The target was a MADF domain-containing protein from the wood tiger moth, Arctia plantaginis, and the sequence used may be just one domain of it.

Target sequence: MNEELLISLVQKYRELYDLGDPRYHDEQRRMNIWQEIAQILNETPANCKERWKRIRDNYRRAKKLRVTKSGQAATNIKPIRFDKELSFLSPFICNEHNKI

The site combined a loop carrying hydrophobic side chains and exposed backbone with a neighbouring helical surface rich in charges. An 83-residue minibinder met it with two helices.

Starting binder: DLFNRMMMFLQEIEDPADSAINKQRRAVERQLRALRAQGQGPDSPGSQALQRRLRRLDRLQQRVDRPLSAAYKAAHDLRAALQ

Modelled complex:
Amino acid sequence: MNEELLISLVQKYRELYDLGDPRYHDEQRRMNIWQEIAQILNETPANCKERWKRIRDNYRRAKKLRVTKSGQAATNIKPIRFDKELSFLSPFICNEHNKI
Amino acid sequence: DLFNRMMMFLQEIEDPADSAINKQRRAVERQLRALRAQGQGPDSPGSQALQRRLRRLDRLQQRVDRPLSAAYKAAHDLRAALQ
């Protein structure tokens, strides 16, 4: 599966990544979007959704690691996969300050 | 911030449920590919049984998705009411 194309397609639809979007709860709308993405990628909607969740969670974890471990030598932390392509997610997934 | 925690909690319920259903779907799809490699077409009894399993998994997915969609909406409605 072309993961860079998948990321670019997800970016077009705020409903897929912005939990604050009022349409996030609209399961039929989100399913229709995944069906459209799946047709473009020649994949099933379930596989596209699963791959996206894996990419998102890896990015979320990588960002959290870098914030909670500031002061660690940068040479010990691998480059974030798809960092440039996933930069649109940063406002929605970084929240280390609320451990209280 | 409470809203964000509520939405993340619902996502933490949704993701494992989706993963469990997708794991079963992938297993059935592997079995269908194996039948095709054995020369059985999509109309064979074995292929038809596996296709029925896939339709059943789709219905199970909908039964999970509907309550989660309602819960996401309730969280949004509550946030709007508290503003």

The target's loop ran from Leu19 to Asp26, and its helical surface included Glu27, Arg30, Lys49, Glu50, Lys53, Arg56, Asp57 and Arg60. Every structure here was computed, and every verdict on binding came from a prediction about the interface, with nothing measured. Each mutant was made from the best binder so far, called the working design, and compared with it. Edited positions always belong to the binder.

## Mutant 1: Q48R/Q62R

Gln48 and Gln62, both in helix 2, had no lasting contact with the target. Predicted affinity after Q48R/Q62R was about the same, and the starting binder remained the working design. Neither arginine engaged the target either, so the added charge probably lay too far away to matter.

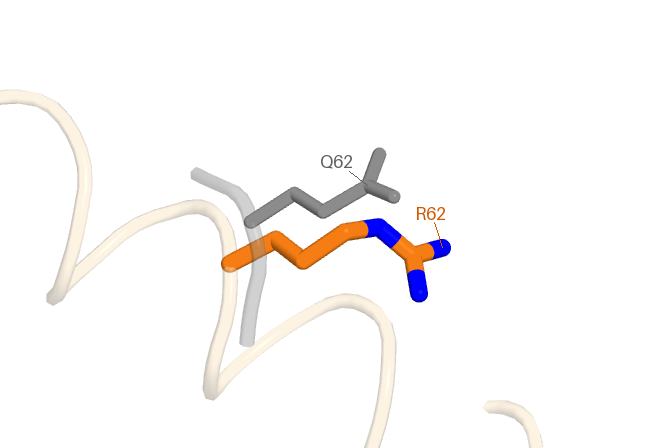
Q62R is shown with no target residue close enough to draw; close-ups have the old side chain in gray, the new one in orange and target residues in blue. These views use one predicted model apiece and draw its polar contacts as dashes; the discussion ignores those that don't recur across predictions.

## Mutant 2: D1E/E14D

Asp1 grazed target Asn98, while Glu14 in helix 1 formed salt bridges with target Arg30 and Lys49. Predicted binding deteriorated, and the pair was dropped. The mutant could not be placed reliably on the target. Aspartate keeps the charge but is a carbon shorter and may have fallen short of those partners, though D1E was not ruled out.

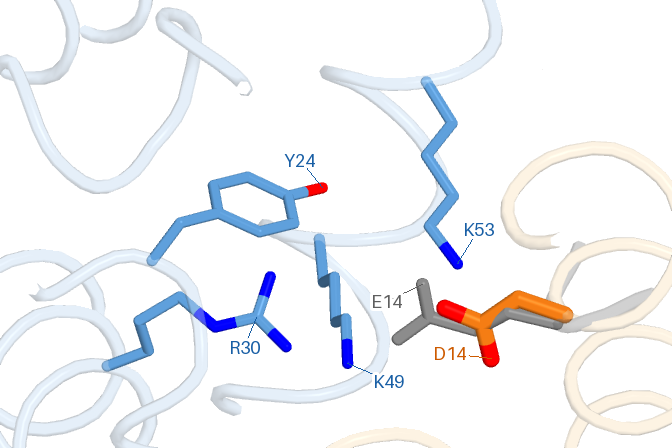
E14D, laid onto the earlier design's pose, is shown with target Tyr24, Arg30, Lys49 and Lys53.

## Mutant 3: M8L/S69A

Met8 in helix 1 brushed target Leu19 and Arg60, and Ser69 in helix 2 hydrogen-bonded to the backbone of target His25. The prediction flagged a likely loss of affinity, so neither edit was kept. The binding pose became uncertain. Alanine has no hydroxyl and offers little in its place, a plausible cause that this pair could not isolate.

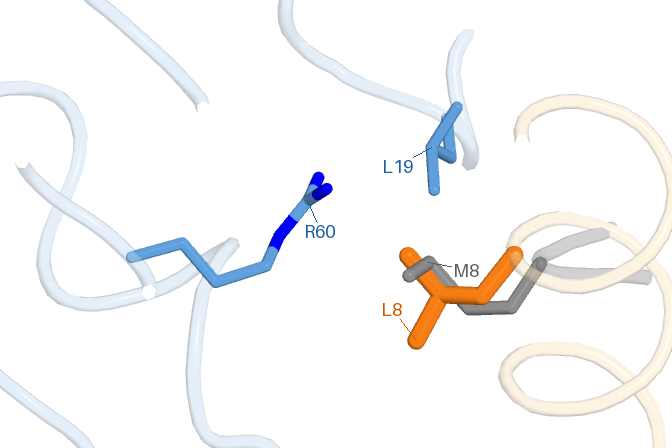
M8L is shown with target Leu19 and Arg60.

## Mutant 4: F3W/H76Y

Phe3 in helix 1 rested on target Gly20. His76 in helix 2 lay against target Gly20 and Asp21 and hydrogen-bonded to the backbone of Leu19 and Asp21. The modelled grip loosened, and the mutant was set aside. No dependable pose emerged, but both replacements were larger, and either might have crowded the loop.

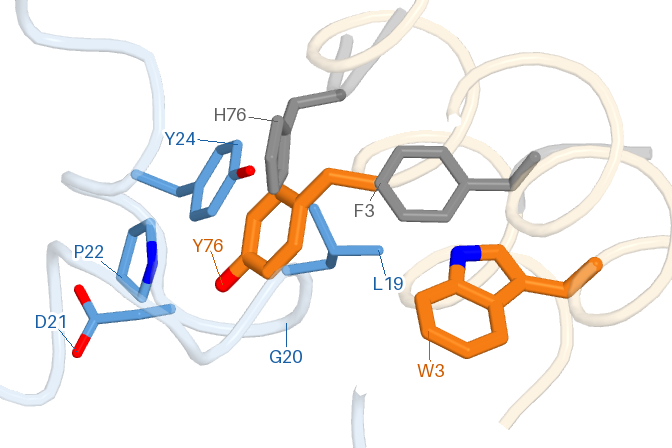
H76Y and F3W are shown with target Leu19, Gly20, Asp21, Pro22 and Tyr24.

## Mutant 5: N4Y/A17L

Asn4 and Ala17, both in helix 1, made no regular contact with the target. Predicted affinity increased greatly, and this became the working design. Tyr4 now lay against target Leu19 and Gly20, while Leu17 stayed clear of the target. An aromatic ring covering more of the hydrophobic loop was the likelier explanation, although the edits were never separated.

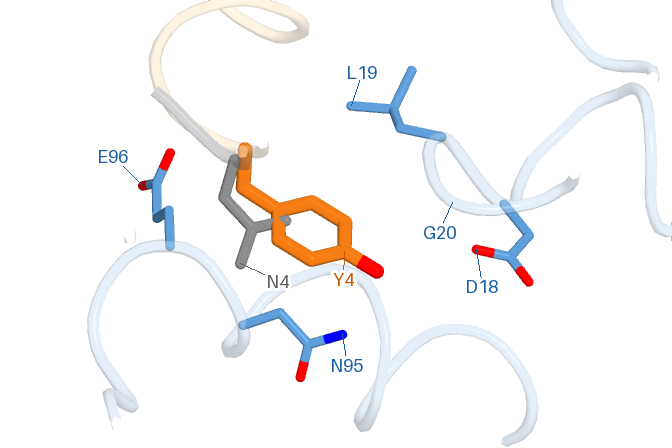
N4Y is shown with target Asp18, Leu19, Gly20, Asn95 and Glu96.

## Mutant 6: P16L

Pro16 sat in helix 1 without engaging the target. Binding was predicted to improve, and P16L was carried forward. Leu16 made no lasting contact either, and hydrogen bonds from binder Ser19 to target Glu50 and binder Asn22 to target Asn47 disappeared. The contacts did not explain the gain. Proline lacks the backbone NH that a helix uses, so removing it may have steadied helix 1.

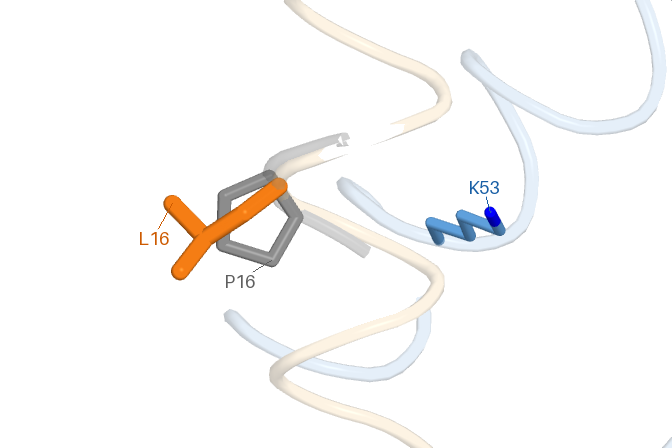
P16L is shown with target Lys53.

## Mutant 7: D18P/R26L

In helix 1, Asp18 formed salt bridges with target Lys49 and Lys53. Arg26 bridged to target Glu50, though it also sat near the like-charged Arg54. The prediction pointed to a large affinity loss, and both edits were discarded. Pro18 only skimmed Lys53, and Leu26 leaned on target Asn47. New contacts from binder Glu14 and Asn22 apparently could not replace the lost charge pairs, and proline may also have strained the helix.

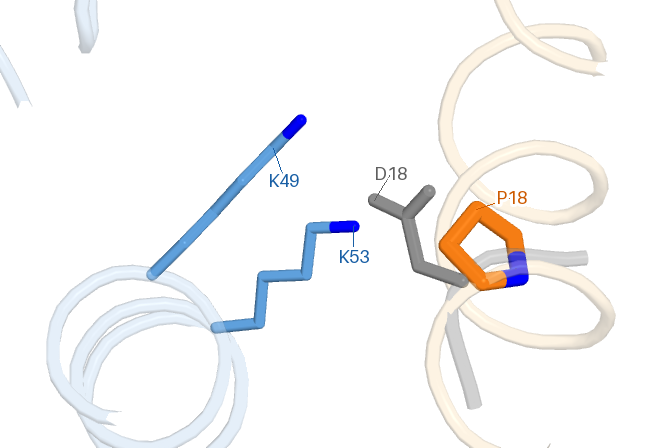
D18P is shown with target Lys49 and Lys53.

## Mutant 8: F3L/L68I

Phe3 now covered target Leu19 and Gly20, and Leu68 in helix 2 just reached target Glu27. The predicted hold weakened sharply, so the working design stood. Neither new residue kept contact. Binder Met7 also lost target Tyr24, and binder His76 lost its backbone hydrogen bonds. Phe3 may have braced this whole cluster, though isoleucine, a poorer helix former than leucine, could have contributed.

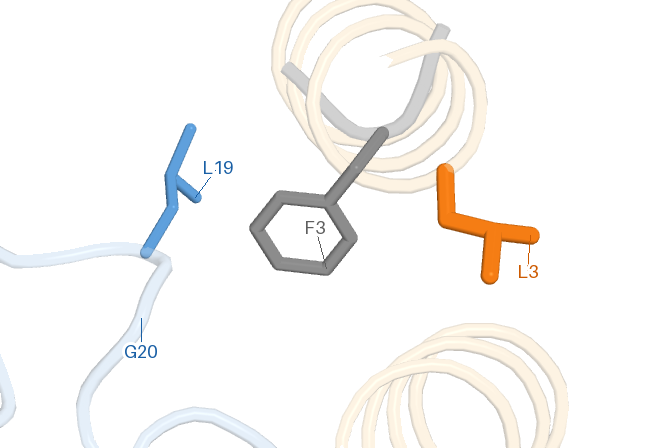
F3L is shown with target Leu19 and Gly20.

## Mutant 9: D1E/M7R

Asp1, at the binder's tip, was by now free of the target, while Met7 in helix 1 nestled against target Leu19 and Tyr24. Computed affinity fell steeply, and the pair was rejected. The model found no convincing placement. Forcing a charged arginine into a hydrophobic contact seemed a likelier cause than lengthening a terminal acid.

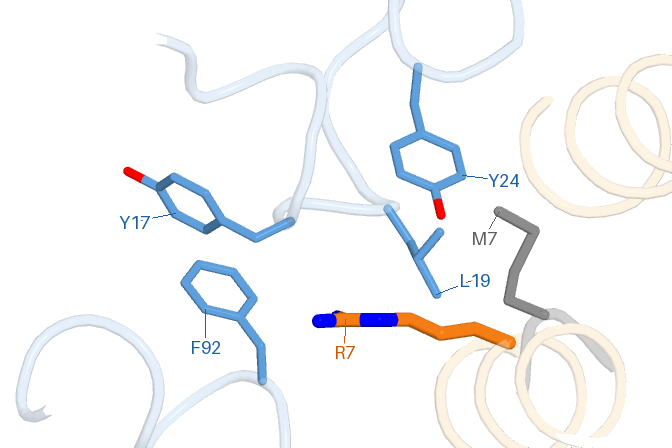
M7R is shown with target Tyr17, Leu19, Tyr24 and Phe92.

## Mutant 10: M8L

In the working design, Met8 lay against target Leu19 and Arg60. Predicted binding was essentially unchanged, and methionine stayed. Leu8 kept Leu19 but lost Arg60, suggesting that the hydrophobic contact was enough here. This also cast suspicion on S69A in mutant 3, although that pair was made on an earlier design.

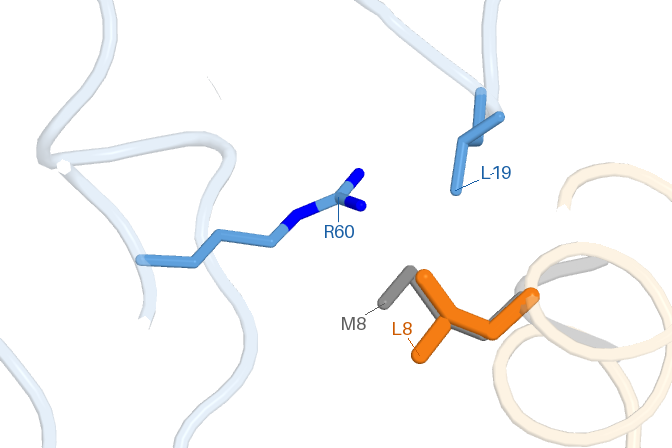
M8L is shown with target Leu19 and Arg60.

## Mutant 11: D1K/F3Y

Asp1 had no target partner, and Phe3 sat against target Leu19 and Gly20. A large drop in affinity was predicted, and neither edit was retained. Lys1 found no partner, while Tyr3 traded the ring's snug fit for a hydrogen bond to the Leu19 backbone. Binder His76 gained target Pro22 but lost Gly20 and its backbone hydrogen bonds. The added hydroxyl may have displaced it, though the charge reversal was not tested alone.

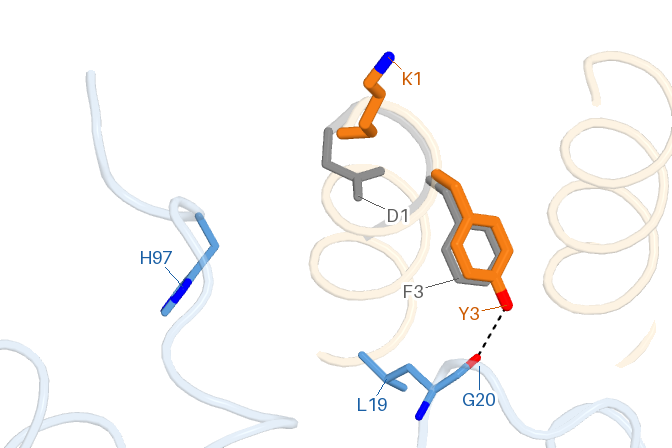
F3Y and D1K are shown with target Leu19, Gly20 and His97.

## Mutant 12: H76N

His76 rested on target Gly20 and hydrogen-bonded to the backbone of target Leu19 and Asp21. The modelled grip became far looser, so histidine stayed. Asn76 merely grazed target Pro22. This single edit showed that the position mattered. Asparagine can hydrogen-bond too, but probably lacked the reach and flat ring needed here, while the tyrosine in mutant 4 may have been too long.

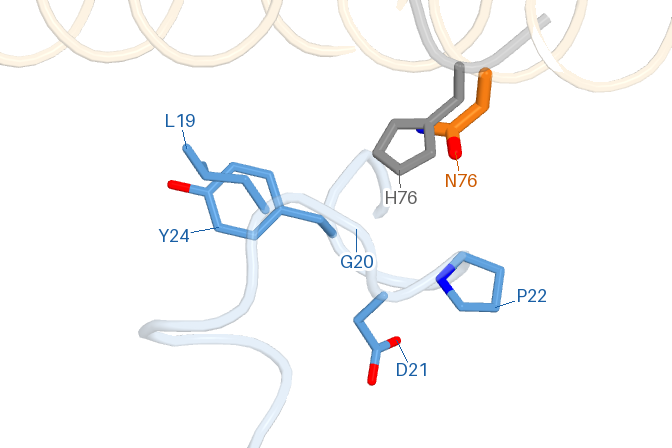
H76N is shown with target Leu19, Gly20, Asp21, Pro22 and Tyr24.

## Mutant 13: D15N/Y72R

Asp15 in helix 1 lay against target Lys53 and formed salt bridges with it and Arg56, close to the like-charged Asp57. Tyr72 in helix 2 leaned on target Tyr24 and His25. Expected affinity decreased markedly, and the pair was dropped. Asn15 hydrogen-bonded to Arg56 and Asp57, Arg72 kept the tyrosine's neighbours, and binder Glu14 picked up Lys53. Losing either the charge at 15 or the aromatic face at 72 could have been responsible.

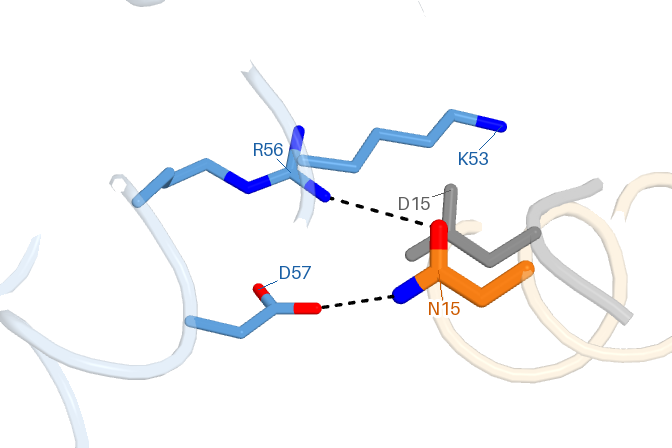
D15N is shown with target Lys53, Arg56 and Asp57.

## Mutant 14: Q11M/R79E

Gln11 in helix 1 hydrogen-bonded to target Tyr24 and Arg60 and lay along Arg56. Arg79 in helix 2 lightly touched target Gly20. Predicted binding worsened, leaving the working design as it was. Met11 kept Arg56 but lost the hydrogen bonds, and Glu79 made no lasting contact. The missing amide was a plausible cause, though the charge reversal could have shared the blame.

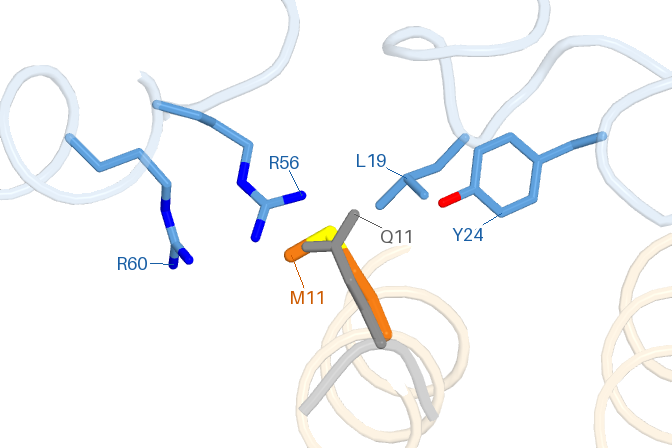
Q11M is shown with target Leu19, Tyr24, Arg56 and Arg60.

## Mutant 15: Y4H/D15Y

Tyr4 rested on target Leu19, and Asp15 paired with target Lys53 and Arg56. The prediction signalled a heavy loss of affinity, and both edits were abandoned. His4 fell out of contact, and binder Met8 also lost Leu19. Tyr15 lay against Lys53 without the salt bridges, and binder Glu12 came near the like-charged target Asp57. Both the hydrophobic patch and the charge pairing probably suffered, in unknown proportions.

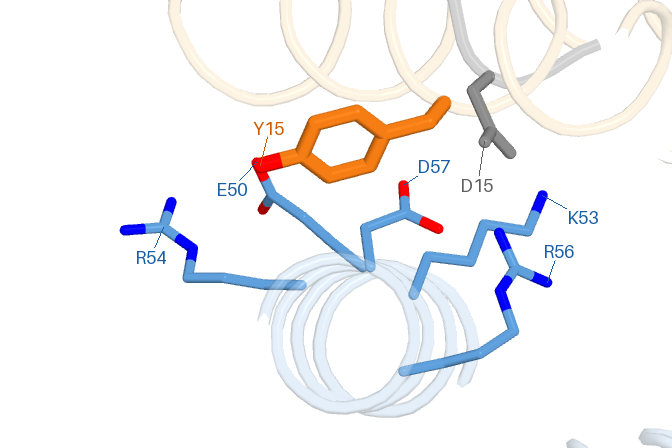
D15Y is shown with target Glu50, Lys53, Arg54, Arg56 and Asp57.

## Mutant 16: A27P/D65N

Binder Ala27 in helix 1 did not engage the target, while Asp65 in helix 2 sat near target Glu27, acid against acid. The predicted grip tightened, and this became the working design. Asn65 settled against Glu27 and Pro27 stayed out of contact, while binder Asp15 and Asp18 lost their salt bridges to target Lys53. Relief of repulsion was the simplest reading, but an effect of proline on the binder's shape could not be excluded.

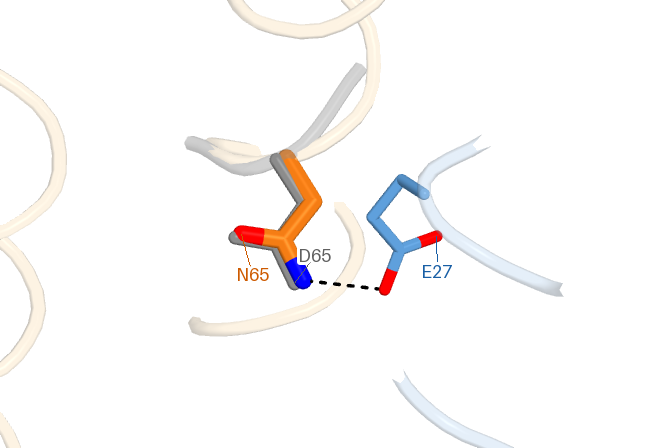
D65N is shown with target Glu27.

## Mutant 17: S69H

Ser69 hydrogen-bonded to the backbone of target His25 and touched target Glu27. Predicted affinity held roughly level, so serine stayed. His69 lay against both residues and hydrogen-bonded to target Arg30, while binder His76 lost its bond to the target's Asp21 backbone. Gains and losses may have cancelled. Histidine apparently could replace serine's hydrogen bond with other contacts, which alanine would be poorly equipped to do.

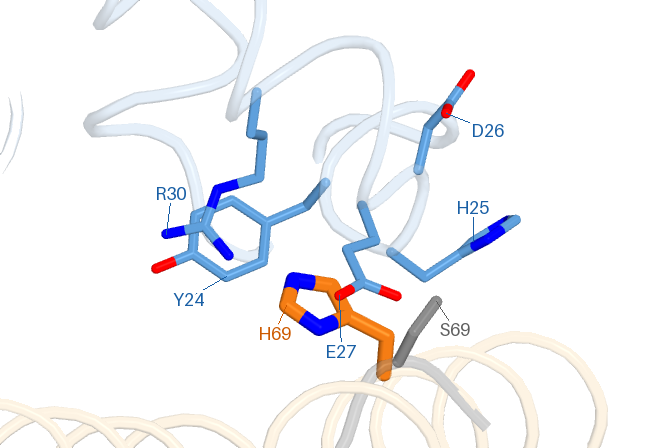
S69H is shown with target Tyr24, His25, Asp26, Glu27 and Arg30.

## Mutant 18: Q11D

Gln11 still hydrogen-bonded to target Tyr24 and Arg60 and lay along Arg56. Binding was predicted to deteriorate, and the edit was not kept. Asp11 retained Tyr24 and formed salt bridges with target Lys53 and Arg56, and binder Asp15 regained Lys53. However, Asp11 lost Arg60 and sat near the like-charged target Asp57. Since methionine also lost Arg60, the position seemed to suit a long, neutral hydrogen-bonding side chain better than extra salt bridges.

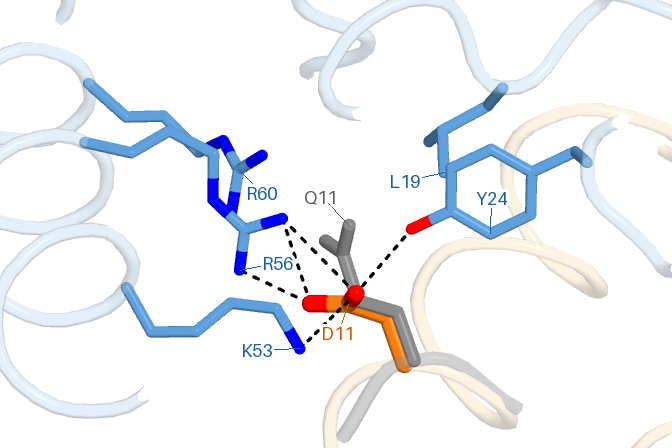
Q11D is shown with target Leu19, Tyr24, Lys53, Arg56 and Arg60.

## The final design

The best design was mutant 16, which carried N4Y/P16L/A17L/A27P/D65N and was predicted to bind far better than the start. Its interface was modelled with confidence, and in it Tyr4 also hydrogen-bonded to the backbone of target Phe92.

Final binder: DLFYRMMMFLQEIEDLLDSAINKQRRPVERQLRALRAQGQGPDSPGSQALQRRLRRLDRLQQRVNRPLSAAYKAAHDLRAALQ

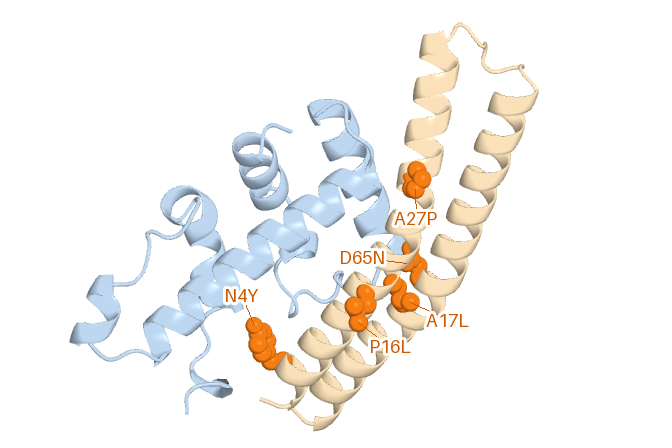
The whole final complex is shown with the target in pale blue, the binder in pale orange and the side chains that differ from the start as orange spheres.

## What the predictions favored

At the target's Leu19, Gly20 and Tyr24, the predictions favored a close-fitting hydrophobic cluster of binder Phe3, Tyr4, Met7 and either methionine or leucine at 8. Binder His76 bonded to the loop's backbone and had the clearest single-edit support. Tyr72 lay against target Tyr24 and His25, with serine or histidine acceptable nearby at 69.

On the charged surface, they favored glutamine at binder position 11 for target Tyr24 and Arg60. The other partners were acids at 14, 15 and 18 for target Arg30, Lys49 and Arg56, arginine at 26 for target Glu50, and a neutral amide at 65 beside target Glu27. Leucine was preferred over proline at 16 even without a contact.

The changes to avoid, by these predictions, were resizing Phe3 or His76, putting a charge at 7 or 11, and shortening or removing the helix 1 acids that formed salt bridges. Apart from H76N and Q11D, those warnings rested on paired edits, so they were less certain for any one position.